Reshaping an antibody interface against an EfeO-type cupredoxin-like domain

A loop phenylalanine, right beside a pair of aspartates, marks the site studied here on an EfeO-type cupredoxin-like domain-containing protein from Azospirillum. The binder is an antibody Fv. All structures and effects come from comparing predicted complexes, and none has been measured.

Target sequence: MSAAASPTLAGDDPSFIIEFNDGTMSPQRLEVPADTRFELRLVNKGRTPAEFESLPLRKEKVLAPESESFMVIKGLDPGEYPFFDDFHPEAPPAVLVAK

Starting Fv: VH: DVQLQESGPSLVKPSQTLSLTCSVTGDSVSSGIWSWIRKFPGNRLEYMGYVLTPRWKGYNPSLKSRISITRDTSKNQYYLDLNSVTTEDTATYYCANLQKAYWGQGTLVTVSA VL: DIVLTQSPATLSVTPGNSVSLSCRASQSVGIRLHWYQQKSHESPRLLIKYANFRESGIPSRFSGSGSGTDFTLSINSVETEDFGMYFCQQRTVDSWTFGGGTKLEIK

The predicted pose of the binder on its target:
Amino acid sequence: MSAAASPTLAGDDPSFIIEFNDGTMSPQRLEVPADTRFELRLVNKGRTPAEFESLPLRKEKVLAPESESFMVIKGLDPGEYPFFDDFHPEAPPAVLVAK
Amino acid sequence: DVQLQESGPSLVKPSQTLSLTCSVTGDSVSSGIWSWIRKFPGNRLEYMGYVLTPRWKGYNPSLKSRISITRDTSKNQYYLDLNSVTTEDTATYYCANLQKAYWGQGTLVTVSA
Amino acid sequence: DIVLTQSPATLSVTPGNSVSLSCRASQSVGIRLHWYQQKSHESPRLLIKYANFRESGIPSRFSGSGSGTDFTLSINSVETEDFGMYFCQQRTVDSWTFGGGTKLEIK
Repeated sequence: MSAAASPTLAGDDPSFIIEFNDGTMSPQRLEVPADTRFELRLVNKGRTPAEFESLPLRKEKVLAPESESFMVIKGLDPGEYPFFDDFHPEAPPAVLVAK
Repeated sequence: DVQLQESGPSLVKPSQTLSLTCSVTGDSVSSGIWSWIRKFPGNRLEYMGYVLTPRWKGYNPSLKSRISITRDTSKNQYYLDLNSVTTEDTATYYCANLQKAYWGQGTLVTVSA
Repeated sequence: DIVLTQSPATLSVTPGNSVSLSCRASQSVGIRLHWYQQKSHESPRLLIKYANFRESGIPSRFSGSGSGTDFTLSINSVETEDFGMYFCQQRTVDSWTFGGGTKLEIK
């Protein structure tokens, strides 16, 4: 069972949130629109560093403890885009699903 | 484009402190992990350490008693201080952000009397 | 502390031939093993990240394989521009270390 985040409408682009907390990522499965520009907000609630790392997206962002950042994703072909937290390699990877 | 540039002395006497600056343009040192790496004669690379925030840093254990890495976000720079150097610290010093694959050009520092 | 042992120390090859470079870790690093090239008077250049993921702009003749403790960088049909030093690096949460390097030189 996976939790899907609802898009939030802020400014021009749909916005989606991924939360990190000292070795957990939520949601584990995030549905995003295919072929659409969107904002991905990255929130580290943990007391250790975290990293959004996605090889198929060729995107990374390091997050200091108790910090947040964002990135803009330009339209993705439909498919699955795994990501992981390189500061917590024991954590299960999560996936971004473009539909 | 992001550029990293090392600056500082090319010659340091034994027992002194080696101090280097990395000037960063095109990205902010307030975000990300900013590292120092050195290359010895004979082509061996050594990871020295990094700064992420003033309160979150990591140092190579072999250097832990002698190294300090700090940053100044208003100047968009970060720094290496290596105390009590010897001739074995002669190396080319690089600043880098390994996650983003940014490297400076390197600066040769010779430790000699 | 994780030690990376690269072999051979020097590898002589005629352009056009293929080579494999070895990196062995003293304990498992999973897939957190990266490969760099460094030519004379240049900064290191990232080739392969996370064992087998080629960095943007790196020619397809470079490939990586392995996991855990045993890793290989392969160069198919070596070109004259490929000669230089090759380093592996591991980046686990507690330790970031480089291997001793392999010098790739013309035969």

Binder residues carry H: for the heavy chain or L: for the light chain, and target residues have no prefix. Numbering runs sequentially along each chain.

In the starting model, H:Ile33 lies against Val62 and that phenylalanine, Phe87. H:Leu52 and H:Trp56 meet Pro49, and H:Lys100 pairs with Glu60. The light chain covers Glu53, Leu55, Arg58 and the region around Asp86. Each mutant is compared with the reference, the best design so far, beginning with this Fv.

L:Tyr50→Ser is predicted to be deleterious. This CDR-L2 tyrosine hydrogen-bonds to Glu53 and Asp86 and rests against Leu55 and Phe84. Serine keeps a hydroxyl but probably cannot reach as far, and the mutant has no reliable placement on the target.

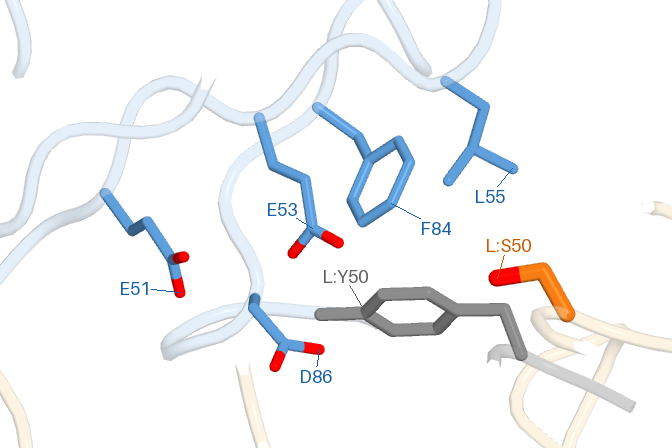
L:Tyr50→Ser, with the old side chain gray, the new one orange, and target residues including Glu53 and Asp86 blue. Dashes in these pictures mark polar contacts in a single prediction; the discussion ignores those that don't recur across predictions.

H:Pro54→Thr + H:Trp56→Ile gives a predicted loss. In CDR-H2, the tryptophan covers Thr48 and Pro49, while the proline has no consistent target contact. The mutant's pose is uncertain. Losing the broad indole surface could be responsible, as could a change in loop shape, and the pair does not separate these effects.

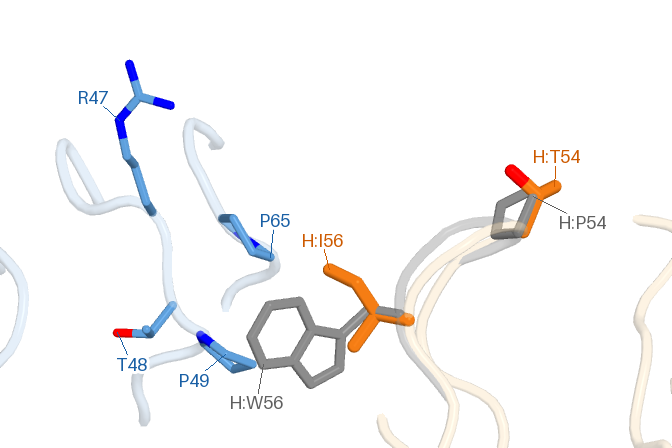
H:Pro54→Thr + H:Trp56→Ile, overlaid on the reference pose near Thr48 and Pro49.

With L:Tyr50→Asp, the modelled interface deteriorates sharply. No dependable complex emerges. Aspartate removes the ring and would bring a negative charge toward Glu53 and Asp86, so repulsion plausibly adds to the lost packing.

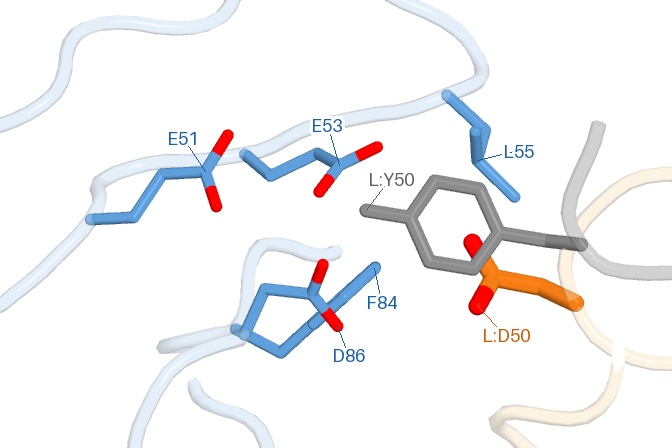
L:Tyr50→Asp beside Glu51, Glu53 and Asp86.

L:Tyr50→Leu is predicted to bind much more weakly. Leucine might suit Leu55 and Phe84, but its side chain cannot hydrogen-bond to the acids, and the model fails to settle on a pose. Hydrophobicity alone appears insufficient here.

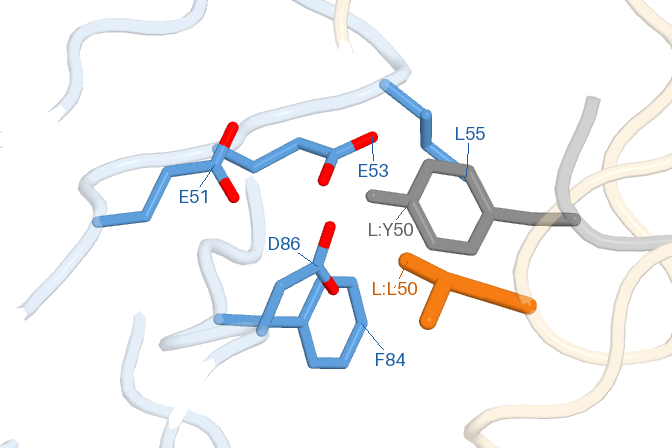
L:Tyr50→Leu with Glu53, Leu55, Phe84 and Asp86.

L:Arg32→Lys + L:Phe53→Asn is predicted to be roughly neutral, and the reference stays. The CDR-L1 arginine forms a salt bridge with Asp86, hydrogen-bonds to its backbone and touches Pro89. The mutant docks differently, with lysine pairing with Glu51, Glu53, Glu60 and Asp86, while asparagine gives up the phenylalanine's contacts with Leu55 and Arg58. The new charge pairs may simply offset what is lost.

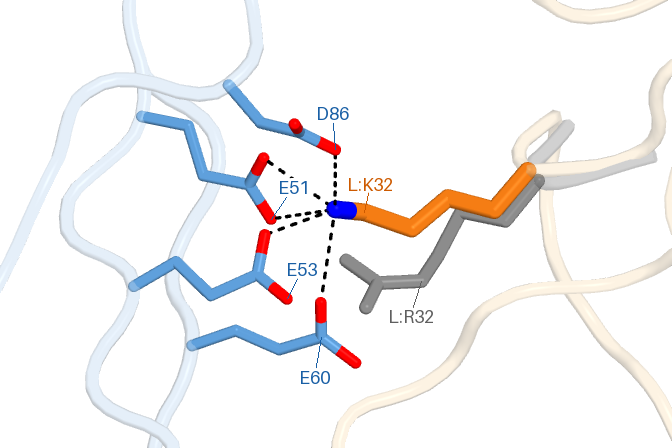
L:Arg32→Lys among Glu51, Glu53, Glu60 and Asp86, with the old binder overlaid on the new pose.

H:Leu52→Glu brings a large predicted loss. The CDR-H2 leucine sits against Pro49 and Ala64, whose nonpolar side chains offer a carboxylate no partner. The mutant cannot be placed with confidence, perhaps because burying a charge there costs too much.

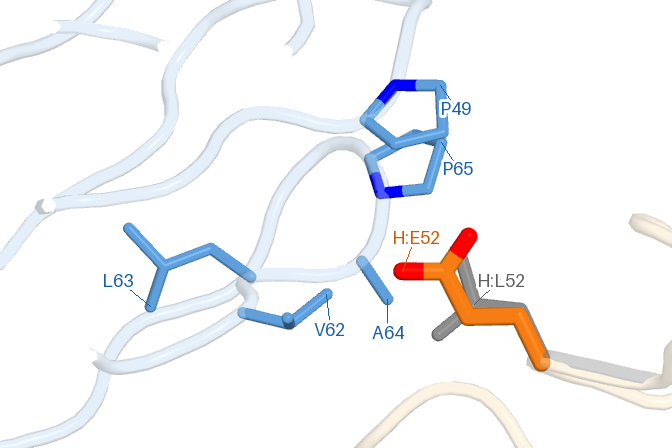
H:Leu52→Glu, overlaid on the reference pose near Pro49, Val62 and Ala64.

H:Leu52→Pro + L:Tyr50→Thr is predicted to be strongly deleterious. It removes both the leucine at Pro49 and the tyrosine linking Glu53 and Asp86, leaving the docking unresolved. Proline may also distort its loop, but neither mutation can be blamed alone.

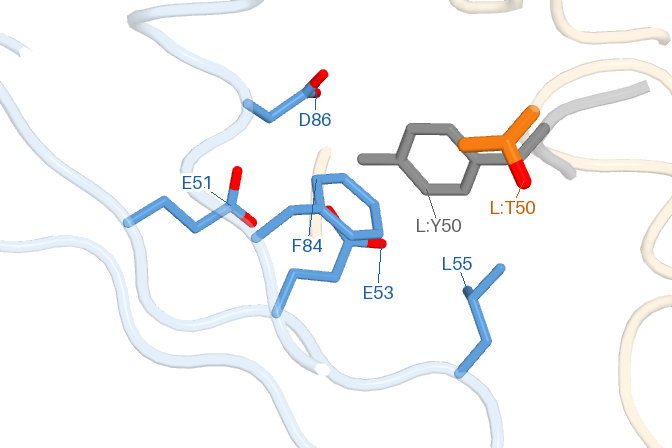
L:Tyr50→Thr with Glu53, Leu55, Phe84 and Asp86.

With L:Lys49→Arg, the modelled interface improves, and this mutant becomes the reference. The framework lysine only grazes Glu53 and Leu55, whereas arginine packs against Leu55. Its longer side chain and flat guanidinium group probably supply more contact surface at the same charge. The gain comes even though H:Lys100 now lies near the like-charged Lys61.

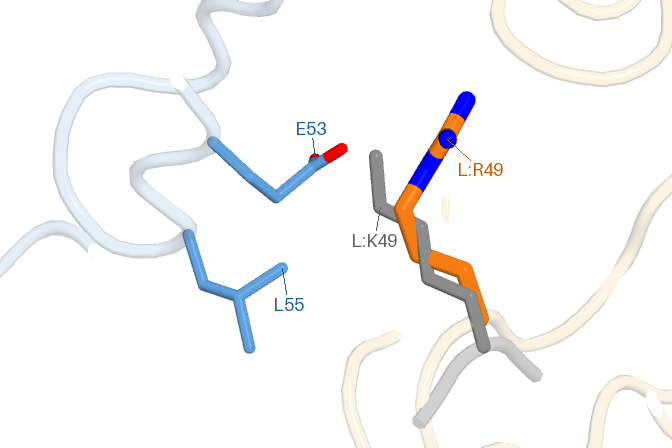
L:Lys49→Arg beside Glu53 and Leu55.

L:Phe53→Val + L:Arg54→Lys is predicted to bind far more weakly than the new reference. The phenylalanine lies across Leu55 and Arg58, and the backbone of L:Arg54 hydrogen-bonds to Arg58. Lysine could in principle keep a backbone bond, which casts suspicion on the lost ring. However, the mutant has no trustworthy pose, and the earlier neutral pair also removes that ring, so the cause remains open.

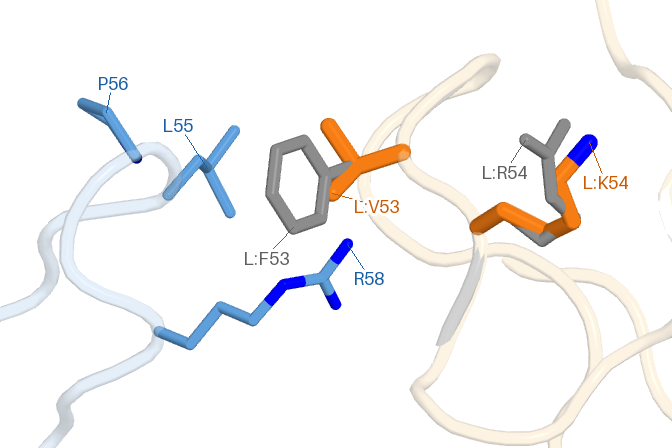
L:Phe53→Val + L:Arg54→Lys, overlaid on the reference pose near Leu55, Pro56 and Arg58.

H:Trp56→Arg + H:Lys100→Tyr produces a large predicted loss. In the reference, the tryptophan spans Thr48, Pro49 and Pro65, and the CDR-H3 lysine forms a salt bridge with Glu60. Tyrosine would relieve the like-charge encounter with Lys61 but sacrifice that bridge, and arginine may cover prolines less well than an indole. No convincing complex is found.

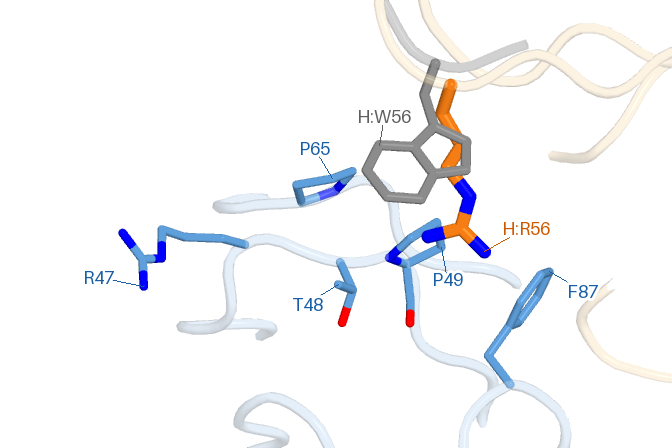
H:Trp56→Arg, overlaid on the reference pose near Arg47, Thr48, Pro49 and Pro65.

With L:Ser56→Lys, the modelled interface deteriorates greatly. The CDR-L2 serine hydrogen-bonds to Arg58, while lysine hardly reaches it. A small hydroxyl can accept a bond from arginine, whereas another positive side chain is likely to be repelled.

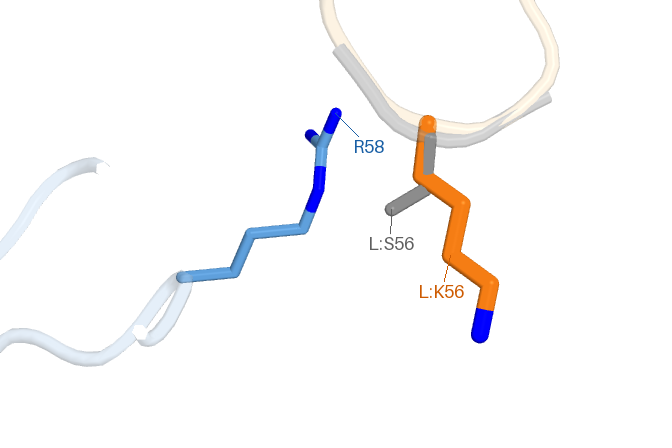
L:Ser56→Lys beside Arg58.

H:Ile33→Leu + L:Val93→Pro is predicted to be beneficial, and both mutations enter the reference. In CDR-H1, leucine keeps the contact with Phe87 but lets go of Val62. In CDR-L3, proline rests on Pro89, as valine does in the preceding reference. These contacts do not explain the gain. Proline may steady its loop, and H:Lys100 is no longer close to Lys61, but the credit belongs to the pair.

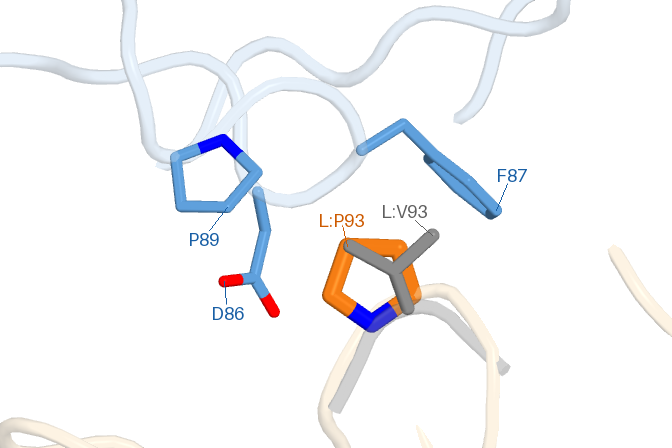
L:Val93→Pro with Asp86, Phe87 and Pro89.

H:Leu52→Gln is predicted to be strongly deleterious. The leucine now touches Pro49, Val62 and Ala64, and with glutamine the pose becomes uncertain. Since a neutral amide fares badly, as glutamate does, the difficulty seems to extend beyond charge to placing a polar group on this nonpolar patch.

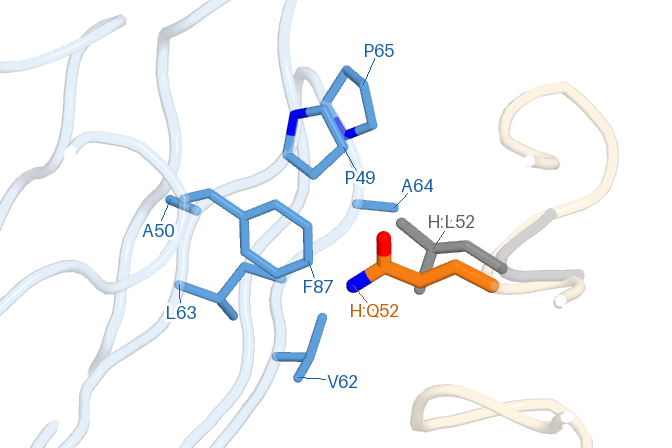
H:Leu52→Gln, overlaid on the reference pose near Pro49, Val62 and Ala64.

L:Tyr50→Phe causes a large predicted loss. The ring still packs against Glu53, Leu55, Phe84 and Asp86, but the hydrogen bonds to Glu53 and Asp86 disappear. Because only the hydroxyl is removed, this suggests that holding it at the end of a ring is what sets tyrosine apart from every replacement tried. The contacts do not explain why serine's loss is milder.

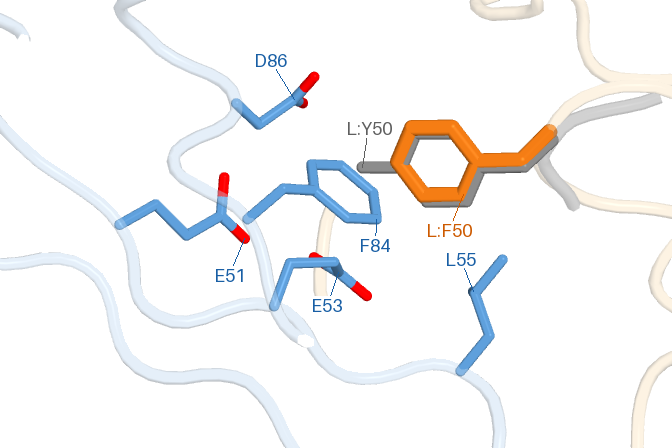
L:Tyr50→Phe among Glu53, Leu55, Phe84 and Asp86.

H:Ser31→Glu is predicted to bind more tightly and is carried into the reference. The CDR-H1 serine merely brushes Lys61. Glutamate forms a salt bridge with it and a hydrogen bond to Ser69, so added reach and a complementary charge appear to turn a marginal contact into a useful one.

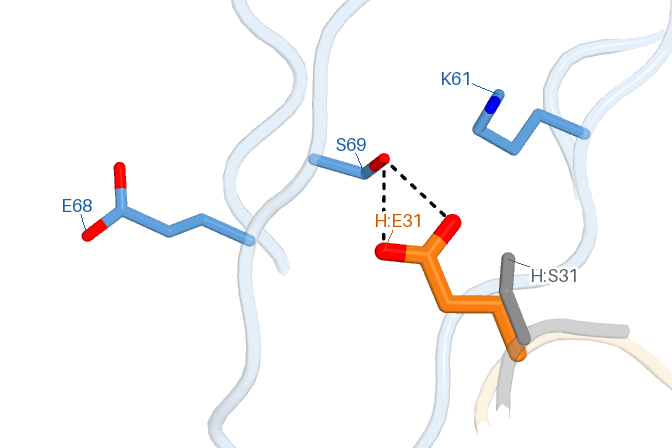
H:Ser31→Glu with Lys61, Glu68 and Ser69.

With H:Leu33→Tyr, the modelled interface deteriorates severely, so leucine stays. Tyrosine keeps Phe87 and adds Val62, yet H:Glu31 loses its bonds to Lys61 and Ser69, and H:Gln99 loses its packing against Glu60. The bulkier ring probably displaces its neighbours, so a local contact has to be weighed against changes elsewhere.

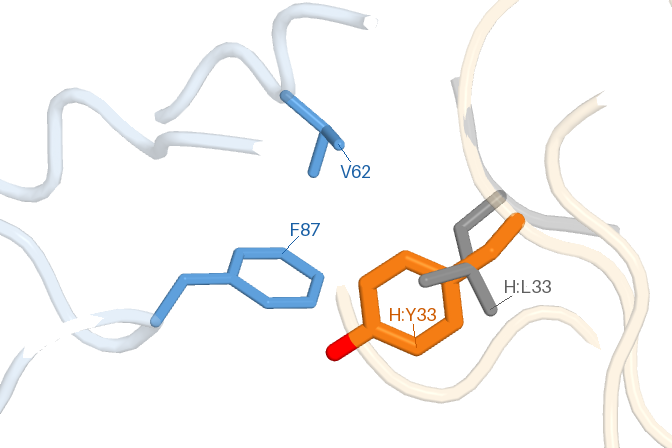
H:Leu33→Tyr beside Val62 and Phe87.

The best design overall carries H:Ser31→Glu + H:Ile33→Leu + L:Lys49→Arg + L:Val93→Pro. It shows a large predicted gain over the starting Fv, and its interface is modelled with confidence.

Final Fv: VH: DVQLQESGPSLVKPSQTLSLTCSVTGDSVSEGLWSWIRKFPGNRLEYMGYVLTPRWKGYNPSLKSRISITRDTSKNQYYLDLNSVTTEDTATYYCANLQKAYWGQGTLVTVSA VL: DIVLTQSPATLSVTPGNSVSLSCRASQSVGIRLHWYQQKSHESPRLLIRYANFRESGIPSRFSGSGSGTDFTLSINSVETEDFGMYFCQQRTPDSWTFGGGTKLEIK

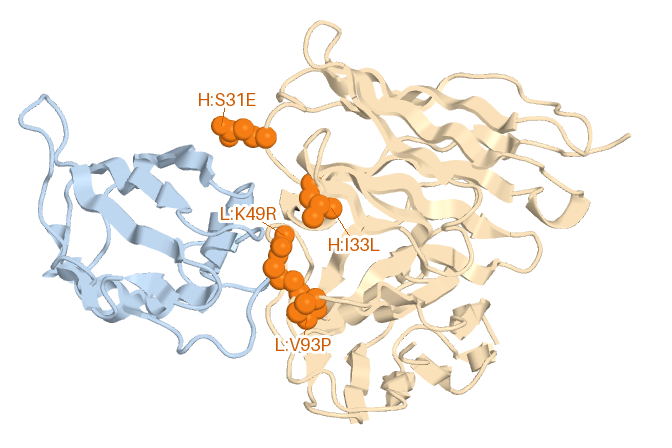
The final complex, with the target pale blue, the binder pale orange, and side chains that differ from the start as orange spheres.

Against this target, the predictions favor a light chain built around L:Tyr50, with its ring on Leu55 and Phe84 and its hydroxyl bonded to Glu53 and Asp86. They also favor L:Arg49 against Leu55 and the small, polar L:Ser56 at Arg58. On the heavy chain, they favor nonpolar H:Leu52 on Pro49 and Ala64, acidic H:Glu31 at Lys61, and aliphatic H:Leu33 on Phe87, the last in combination with L:Pro93. The aromatic H:Trp56 and L:Phe53 and the salt bridges of H:Lys100 and L:Arg32 also persist, though they are tested only in double mutants.

The changes to avoid, by these predictions, are removing the ring or hydroxyl of L:Tyr50, making H:Leu52 polar, putting a positive charge in place of L:Ser56, and enlarging H:Leu33 to a bulky aromatic side chain.